# Fitting a nanobody to a DUF402 protein

How can one binder satisfy both a cluster of negative charges and a greasy patch? This site on a DUF402 domain-containing protein from Actinomycetes offers aspartates and glutamates on one side, leucine and phenylalanine on another, and an arginine nearby. Covering a charged group costs it water, so the binder must offer something in return.

The target: MESGAAIRVEMTKWGDRPHWEYDGVYLGSDEHGEWLGFPVGTHYRRPGLDFVATFDGVTLVPAGGAAHLAAFNDERAKAAVYVDMTTPAAWEGHVLRSVDLDLDVVKLQDGTVYLDDEDEFAEHRVAYGYPDDVVAMAEASAASVLAAVTQGAAPYDGSAERWLGELALRRR

The starting nanobody: QVQLQESGGGLVQAGGSLRLSCAASGNISRNIDIGWYRQAPGKEREFVAAILKTMGNVYADSVKGRFTISRDNAKNTVYLQMNSLKPEDTAVYYCASKNDDYWGQGTQVTVSS

Computed backbone of the complex, before any changes:
Amino acid sequence: MESGAAIRVEMTKWGDRPHWEYDGVYLGSDEHGEWLGFPVGTHYRRPGLDFVATFDGVTLVPAGGAAHLAAFNDERAKAAVYVDMTTPAAWEGHVLRSVDLDLDVVKLQDGTVYLDDEDEFAEHRVAYGYPDDVVAMAEASAASVLAAVTQGAAPYDGSAERWLGELALRRR
Amino acid sequence: QVQLQESGGGLVQAGGSLRLSCAASGNISRNIDIGWYRQAPGKEREFVAAILKTMGNVYADSVKGRFTISRDNAKNTVYLQMNSLKPEDTAVYYCASKNDDYWGQGTQVTVSS
């Protein structure tokens, strides 16, 4: 996929339930995976809520089919890093699809890191009927990501700064 | 399981103010996304304001500058301060959690000319 190509992210909840949809730009790839850009003005939409972002963000689609999507936001966002535990994302043309599995790892601008939405995960695994292997995958990915973000291990070591810079240059 | 309870609605003259409260109880995750929605008679429910983990406070264009959302974590309560109220703000106001999994019963706000 060429740098600057228009892309769409379509996230669902388990069972093909609608969740977030938004448009962005393909930036490129590196050893960590593929990088997508979502500049100021991106319209994030889900049932019952939509807003226009006041920050730049880039999202890593990890290489090797990892069970998460990692967002890195500039200083205008509340969360500097926001990692969704998901089924491995897949491209259908220029549409990236994944299933949100509730668990999130959040790093705030002040450096505070935490795992979030464990109560939602506990409820949905029953209510939506997550298979045991999906539960295990989500929990393993969450633990691995939490450790990596807390320790500042790659790609949470500043690797996103290049891509945020490239996104900022594309605005002009 | 999360339970949400709205309060603070009422009748107010145009230009006036009200403060709505959304008390949350039950098994609450840290920094839960909580928002306010409203539904006027014969209209679809619409977004008003929310506190999001990624962006912080967000507002619908129709209320920006007039409404302020805030949170008191010690009380597990989210507030909607509504200033400069207009007749168009008349609606039942609901609070809801992330992905609309949990909703309150609603509180009526009526703004008279």

All structures here are computer models, and the binding outcomes are predictions drawn from them, not measurements. Numbering runs sequentially along each chain, not by an antibody scheme. Each variant is compared with the parent, the best design so far. Mutated residues belong to the binder, and their partners to the target.

## Leu52 to Asn

Leu52, in the CDR2 loop, rests against the target's Leu49 and Phe51. Would you agree that Asn makes a better binder?

The prediction disagrees: binding is far worse. No reliable complex emerges, probably because a polar amide suits this greasy patch poorly.

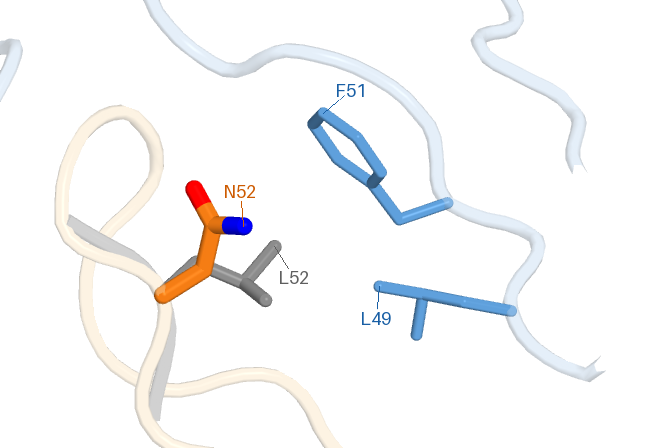
Leu52 to Asn beside Leu49 and Phe51, with the old side chain gray, the new one orange and target residues blue. In every panel, a dashed line is a polar contact in that particular model; only those that persist from model to model count as bonds in the text.

## Lys98 to Arg

Lys98, in CDR3, forms a salt bridge with Asp117. Is it true that the Arg variant binds less tightly?

No, it is predicted to bind more tightly and becomes the parent. Arg lies along Asp119 and Glu120 and pairs with Asp119 and Glu123. Its broad charged tip may span these acids better in this parent.

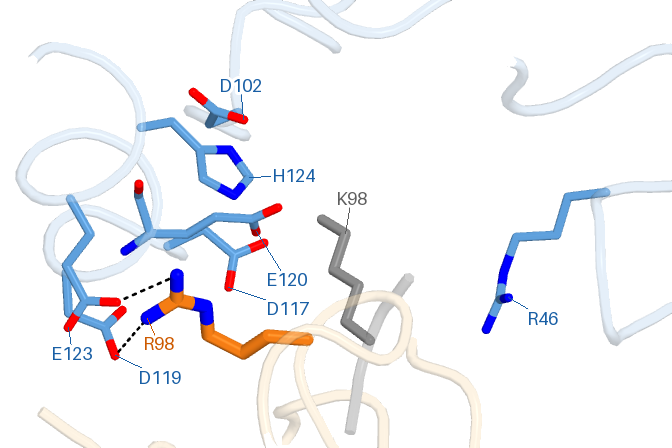
Lys98 to Arg near the target's Asp117, Asp119, Glu120 and Glu123.

## Leu52 to Gly and Arg98 to Met

Leu52 covers Leu49 and Phe51, while Arg98 pairs with Asp119 and Glu123. What happens with Gly and Met in their places?

Predicted binding deteriorates sharply, with no dependable placement. A hydrophobic side chain and a charge vanish together, so either could be responsible.

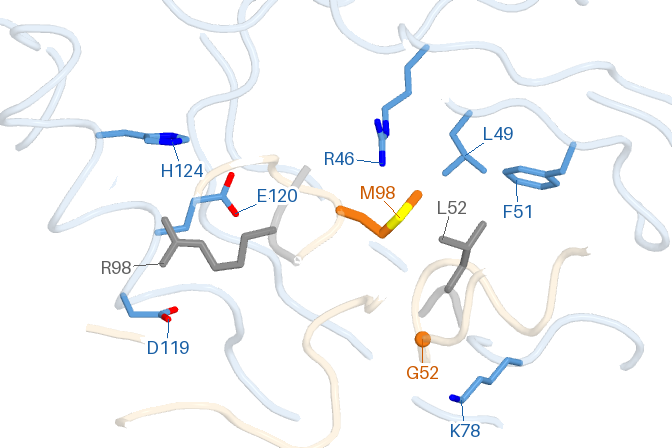
Leu52 to Gly and Arg98 to Met, overlaid on the parent's pose, near the target's Leu49, Phe51, Asp119 and Glu120.

## Met55 to Val, Arg98 to Gly and Asn99 to Asp

Met55 touches Phe51, Ala53, Thr54 and Phe55; Arg98 meets the acids; Asn99 hydrogen-bonds to Arg46 and Glu120. Do Val, Gly and Asp, respectively, make a better binder?

They make a much worse one in the model, with no trustworthy pose. Removing positive charge and adding negative charge beside the acids could explain this, though no mutation is isolated.

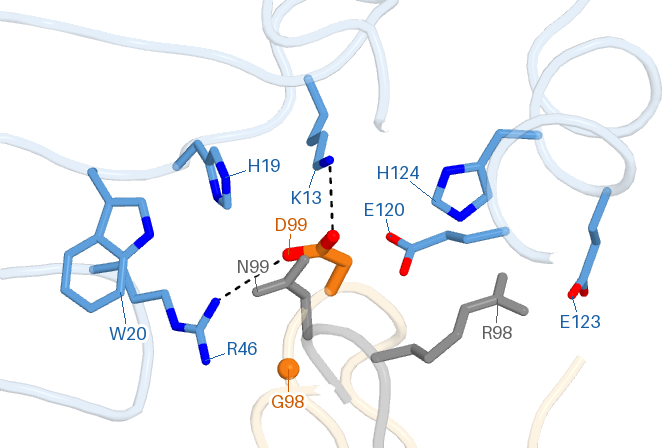
Arg98 to Gly and Asn99 to Asp near the target's Arg46, Glu120 and Glu123.

## Tyr102 to His

Tyr102, in CDR3, hydrogen-bonds to Glu123. Does His loosen binding?

Yes, predicted binding weakens. His finds no lasting partner, perhaps being too short, and the binder's Asp100 loses its salt bridge to Arg46.

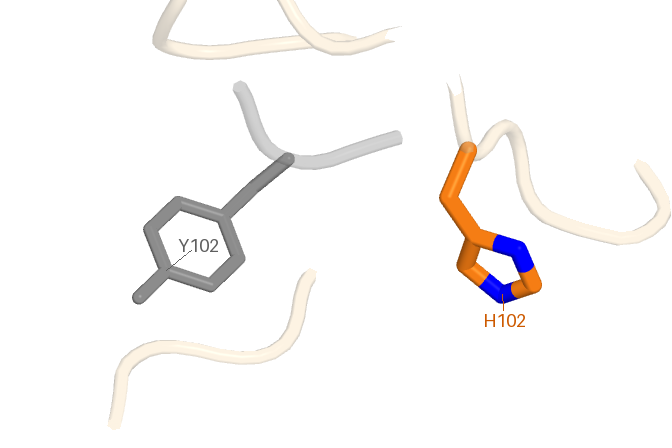
Tyr102 to His, with the parent overlaid on the new pose and no target residue close enough to draw.

## Asp100 to Ser

Asp100, in CDR3, forms a salt bridge with Arg46. How does binding respond to Ser?

It is expected to deteriorate, and the complex becomes uncertain. Ser probably offers too little, having neither charge nor much surface.

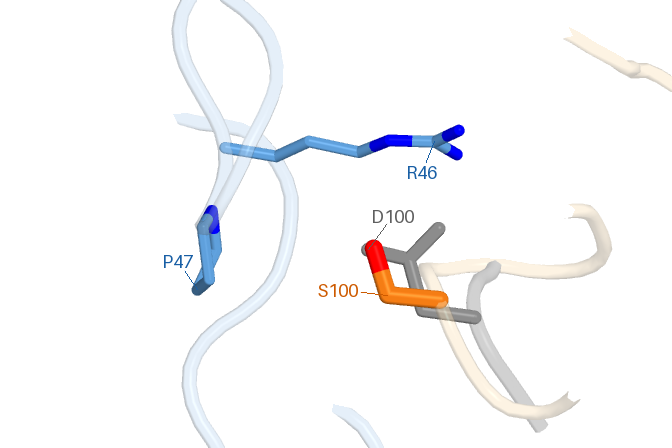
Asp100 to Ser beside the target's Arg46 and Pro47.

## Asp101 to Asn

Asp101, in CDR3, hydrogen-bonds to His124 but sits near the like-charged Glu120. Would you agree that neutral Asn is better?

The model disagrees, predicting weaker binding. Asn holds no consistent contact, suggesting that the carboxylate's bond to His124 outweighs the repulsion.

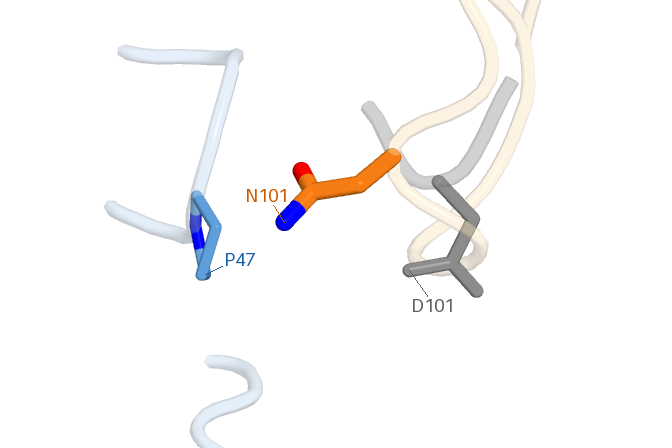
Asp101 to Asn, with the parent overlaid on the new pose, near the target's Pro47.

## Asn31 to Val

Asn31, in CDR1, lies against Tyr114 and hydrogen-bonds to it. Is it true that Val binds less tightly?

It is, by a wide predicted margin, and no convincing pose remains. A branched, nonpolar side chain may fit this tyrosine worse than a flat, polar group.

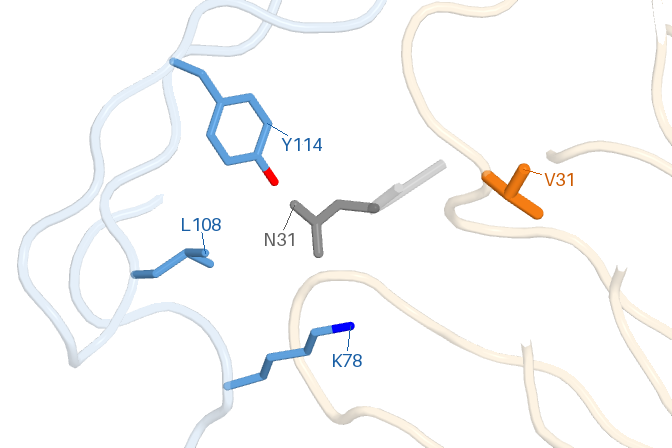
Asn31 to Val, overlaid on the parent's pose, near the target's Lys78, Leu108 and Tyr114.

## Asn31 to His and Met55 to Thr

Asn31 meets Tyr114, and Met55 reaches from Phe51 to Phe55. What happens with His and Thr, respectively?

Predicted binding improves, and both mutations are kept. His leans on Tyr114 without the hydrogen bond, Thr retains Phe51 and Phe55, and the binder's Gln1 gains a backbone hydrogen bond with Glu123. Ring-to-ring contact may help, but the credit cannot be divided.

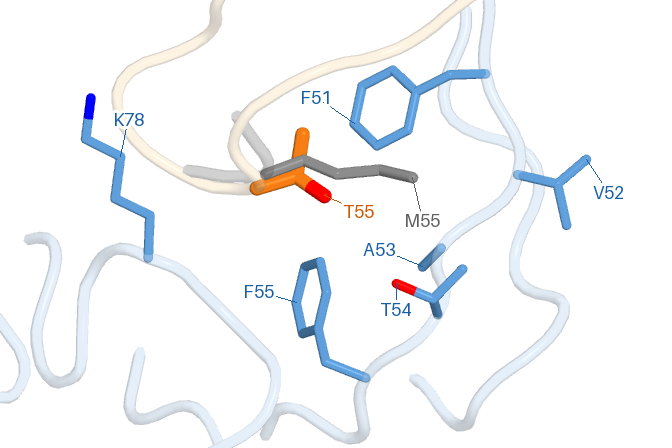
Met55 to Thr near the target's Phe51, Phe55 and Lys78.

## Asp101 to Glu

Asp101 bonds to His124 near Glu120. Is the longer Glu an improvement?

The prediction says yes, and this becomes the parent. Glu keeps the hydrogen bond and the nearby like charge, but also nestles against His124. The extra carbon probably improves its reach.

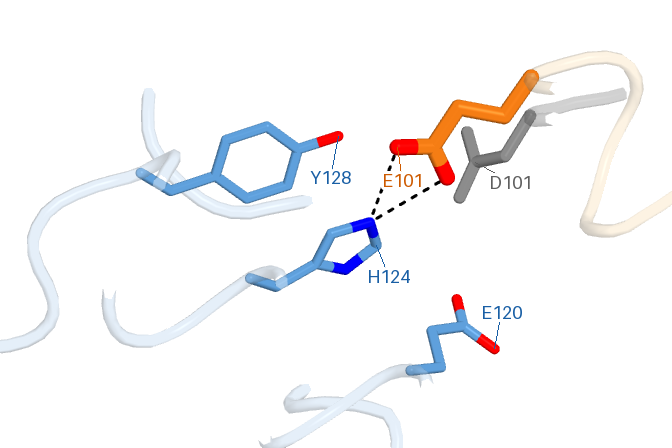
Asp101 to Glu near the target's Glu120, His124 and Tyr128.

## Asp100 to Trp

Asp100 pairs with Arg46. Is it true that Trp weakens binding?

No, predicted binding is roughly equal, so the parent stays. Trp spreads over Arg46, Gly48 and Leu49 and hydrogen-bonds to the Gly48 backbone, apparently offsetting the lost salt bridge.

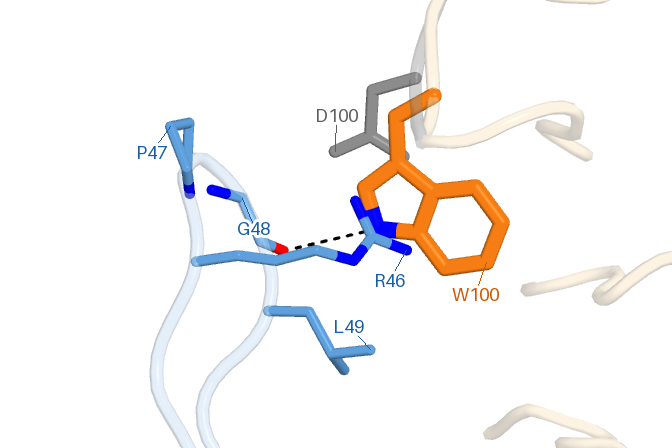
Asp100 to Trp beside the target's loop from Arg46 to Leu49.

## Thr54 to Ala

The binder's Thr54, in CDR2, touches Tyr82 and bonds backbone to backbone with Lys78 and Ala79. What does Ala do to binding?

Binding is expected to improve, and Ala is kept. It retains Ala79 and Tyr82, while the binder's Thr55 now bonds to the Lys78 backbone. A smaller side chain may let the backbones settle together.

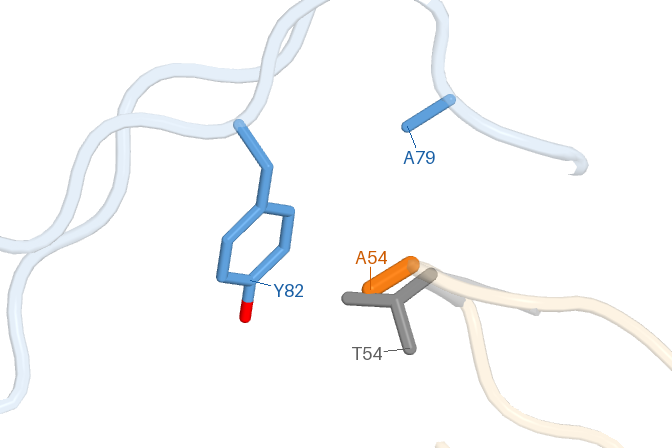
Thr54 to Ala beside the target's Ala79 and Tyr82.

## Glu101 to Leu

Glu101 now hydrogen-bonds to His124 and Tyr128, close to the like-charged Glu123. Would you agree that Leu binds better?

The model says far worse. Leu only grazes Glu120 and Glu123, and the binder's Arg98 loses its Glu123 salt bridge. Leu's inability to accept hydrogen bonds is the likely cause.

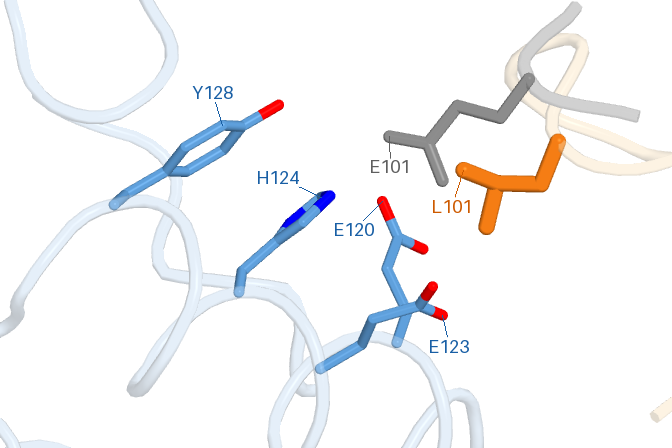
Glu101 to Leu near the target's Glu120, Glu123, His124 and Tyr128.

## Glu101 to Phe

Is it true that replacing the same Glu101, partner to His124 and Tyr128, with aromatic Phe loosens binding?

Yes, greatly, in the prediction. Phe rests on Glu123, and the binder's Asp100 loses Arg46. A ring apparently cannot replace the carboxylate's hydrogen bonds.

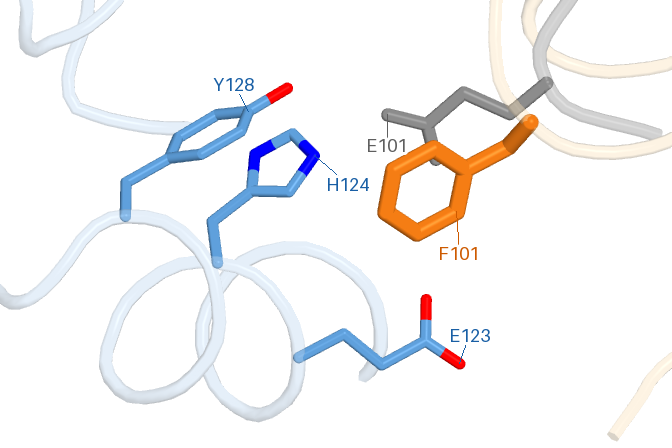
Glu101 to Phe near the target's Glu123, His124 and Tyr128.

## Arg98 to Lys

Arg98 pairs with Asp119 and Glu123 and touches Glu120. What happens when Lys returns?

Predicted binding stays about level, and Arg remains. Lys pairs only with Asp119, so positive charge may suffice here. The contacts do not explain why Arg's earlier advantage fades.

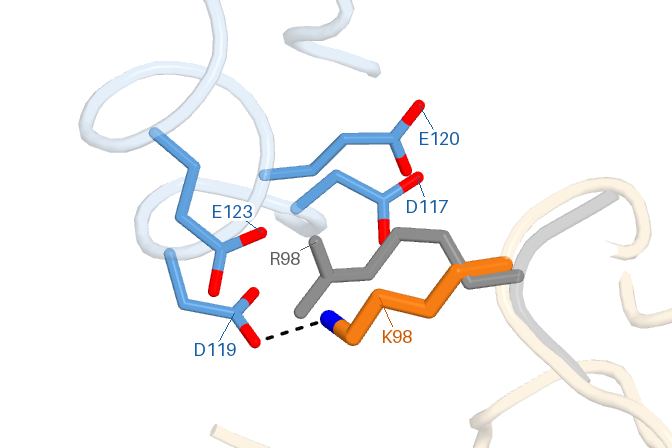
Arg98 to Lys near the target's Asp117, Asp119, Glu120 and Glu123.

## Thr55 to Val, Val58 to Ile and Asp100 to Trp

Thr55 touches Phe51, Phe55 and the Lys78 backbone; Val58, also in CDR2, touches Phe51; Asp100 pairs with Arg46. Do Val, Ile and Trp, respectively, make a better binder?

They do in the model, and all are kept. Val and Ile preserve the old contacts, while Trp covers Arg46, Gly48 and Leu49. Since Trp alone was neutral in an earlier parent, greasier contact with the phenylalanines may supply the gain.

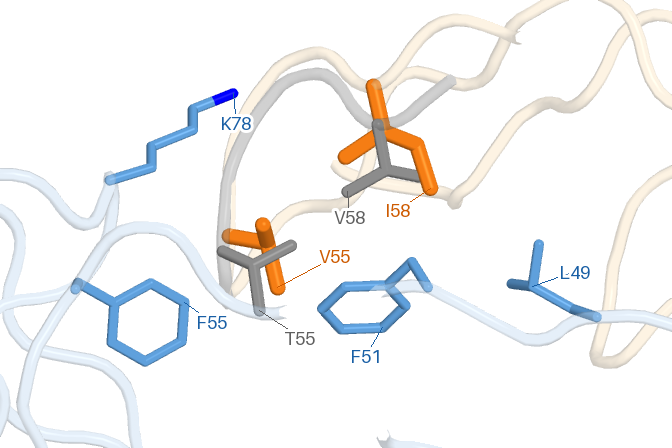
Thr55 to Val and Val58 to Ile near the target's Leu49, Phe51, Phe55 and Lys78.

## Leu52 to Ile, Ile58 to Thr and Arg98 to Tyr

Leu52 covers Leu49 and Phe51, Ile58 touches Phe51, and Arg98 pairs with Asp119 and Glu123. Do Ile, Thr and Tyr, respectively, loosen binding?

Yes, predicted binding is far weaker. Ile52 loses Phe51, Thr58 keeps it, and Tyr98 hydrogen-bonds to Asp119 but forms no salt bridge. Poorer hydrophobic fit and lost charge may both contribute.

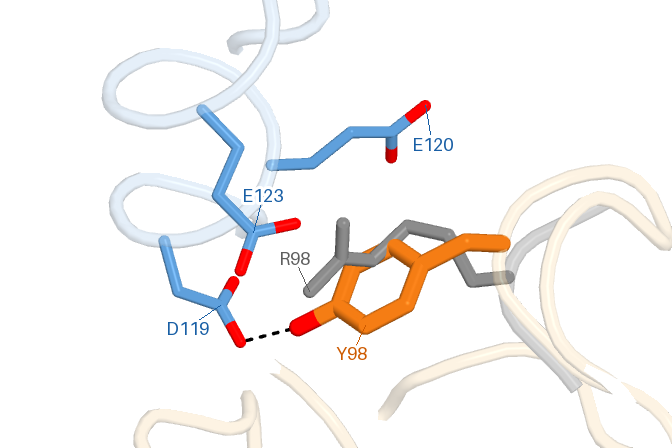
Arg98 to Tyr near the target's Asp119, Glu120 and Glu123.

## Leu52 to Pro

Leu52 still lies against Leu49 and Phe51. What happens with Pro?

Predicted binding falls steeply. Pro trades both partners for a backbone hydrogen bond with Lys78, and the binder's Lys53 loses Tyr82 and Asp104. The rigid ring may reshape the loop.

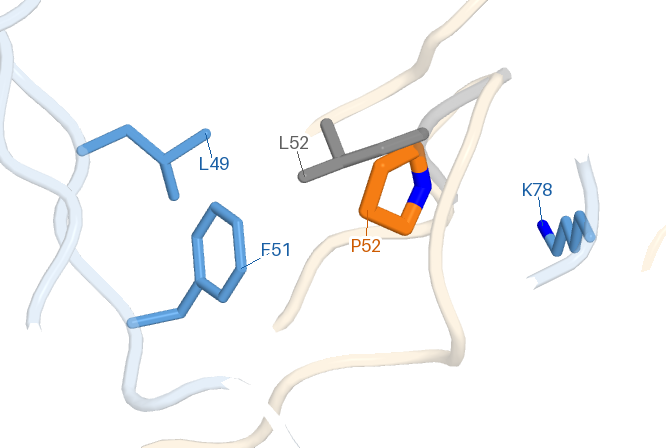
Leu52 to Pro near the target's Leu49, Phe51 and Lys78.

## What this target wants

The best design carries His31, Ala54, Val55, Ile58, Arg98, Trp100 and Glu101. Its modelled interface is confident, and it is predicted to bind far better than the starting nanobody.

Its sequence: QVQLQESGGGLVQAGGSLRLSCAASGNISRHIDIGWYRQAPGKEREFVAAILKAVGNIYADSVKGRFTISRDNAKNTVYLQMNSLKPEDTAVYYCASRNWEYWGQGTQVTVSS

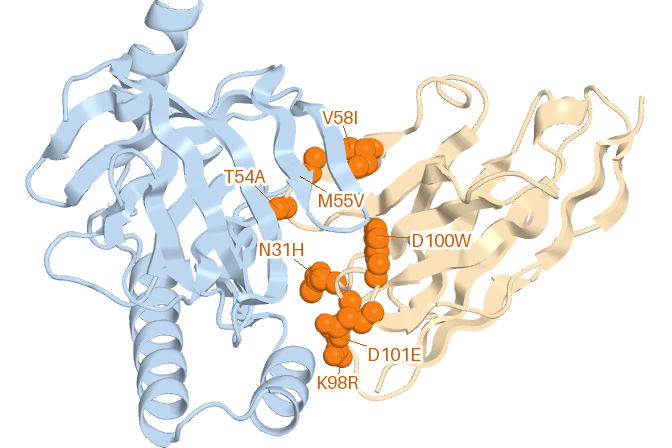
The final complex, with the target pale blue, the binder pale orange and side chains that differ from the start as orange spheres.

The predictions favor hydrophobic CDR2 side chains over the target's Leu49, Phe51 and Phe55: Leu at binder position 52, with Val55 and Ile58 supported as part of a combination. Small Ala54 suits the backbone contact with the target's Lys78 and Ala79.

For the acids, they favor Arg or Lys at 98. The binder's Lys53, never mutated here, pairs with the target's Asp104, Asp116 and Asp117. Position 101 does best with a carboxylate, preferably Glu, facing His124 and Tyr128 despite the neighboring acids. Position 100 accepts Asp or Trp beside Arg46, Tyr102 reaches Glu123, and position 31 accommodates Asn or His against Tyr114.

The models argue against replacing Leu52, or using Val at 31, Ser at 100, an uncharged residue at 101 or His at 102. Every variant lacking positive charge at 98 also fares poorly, though each carries other mutations.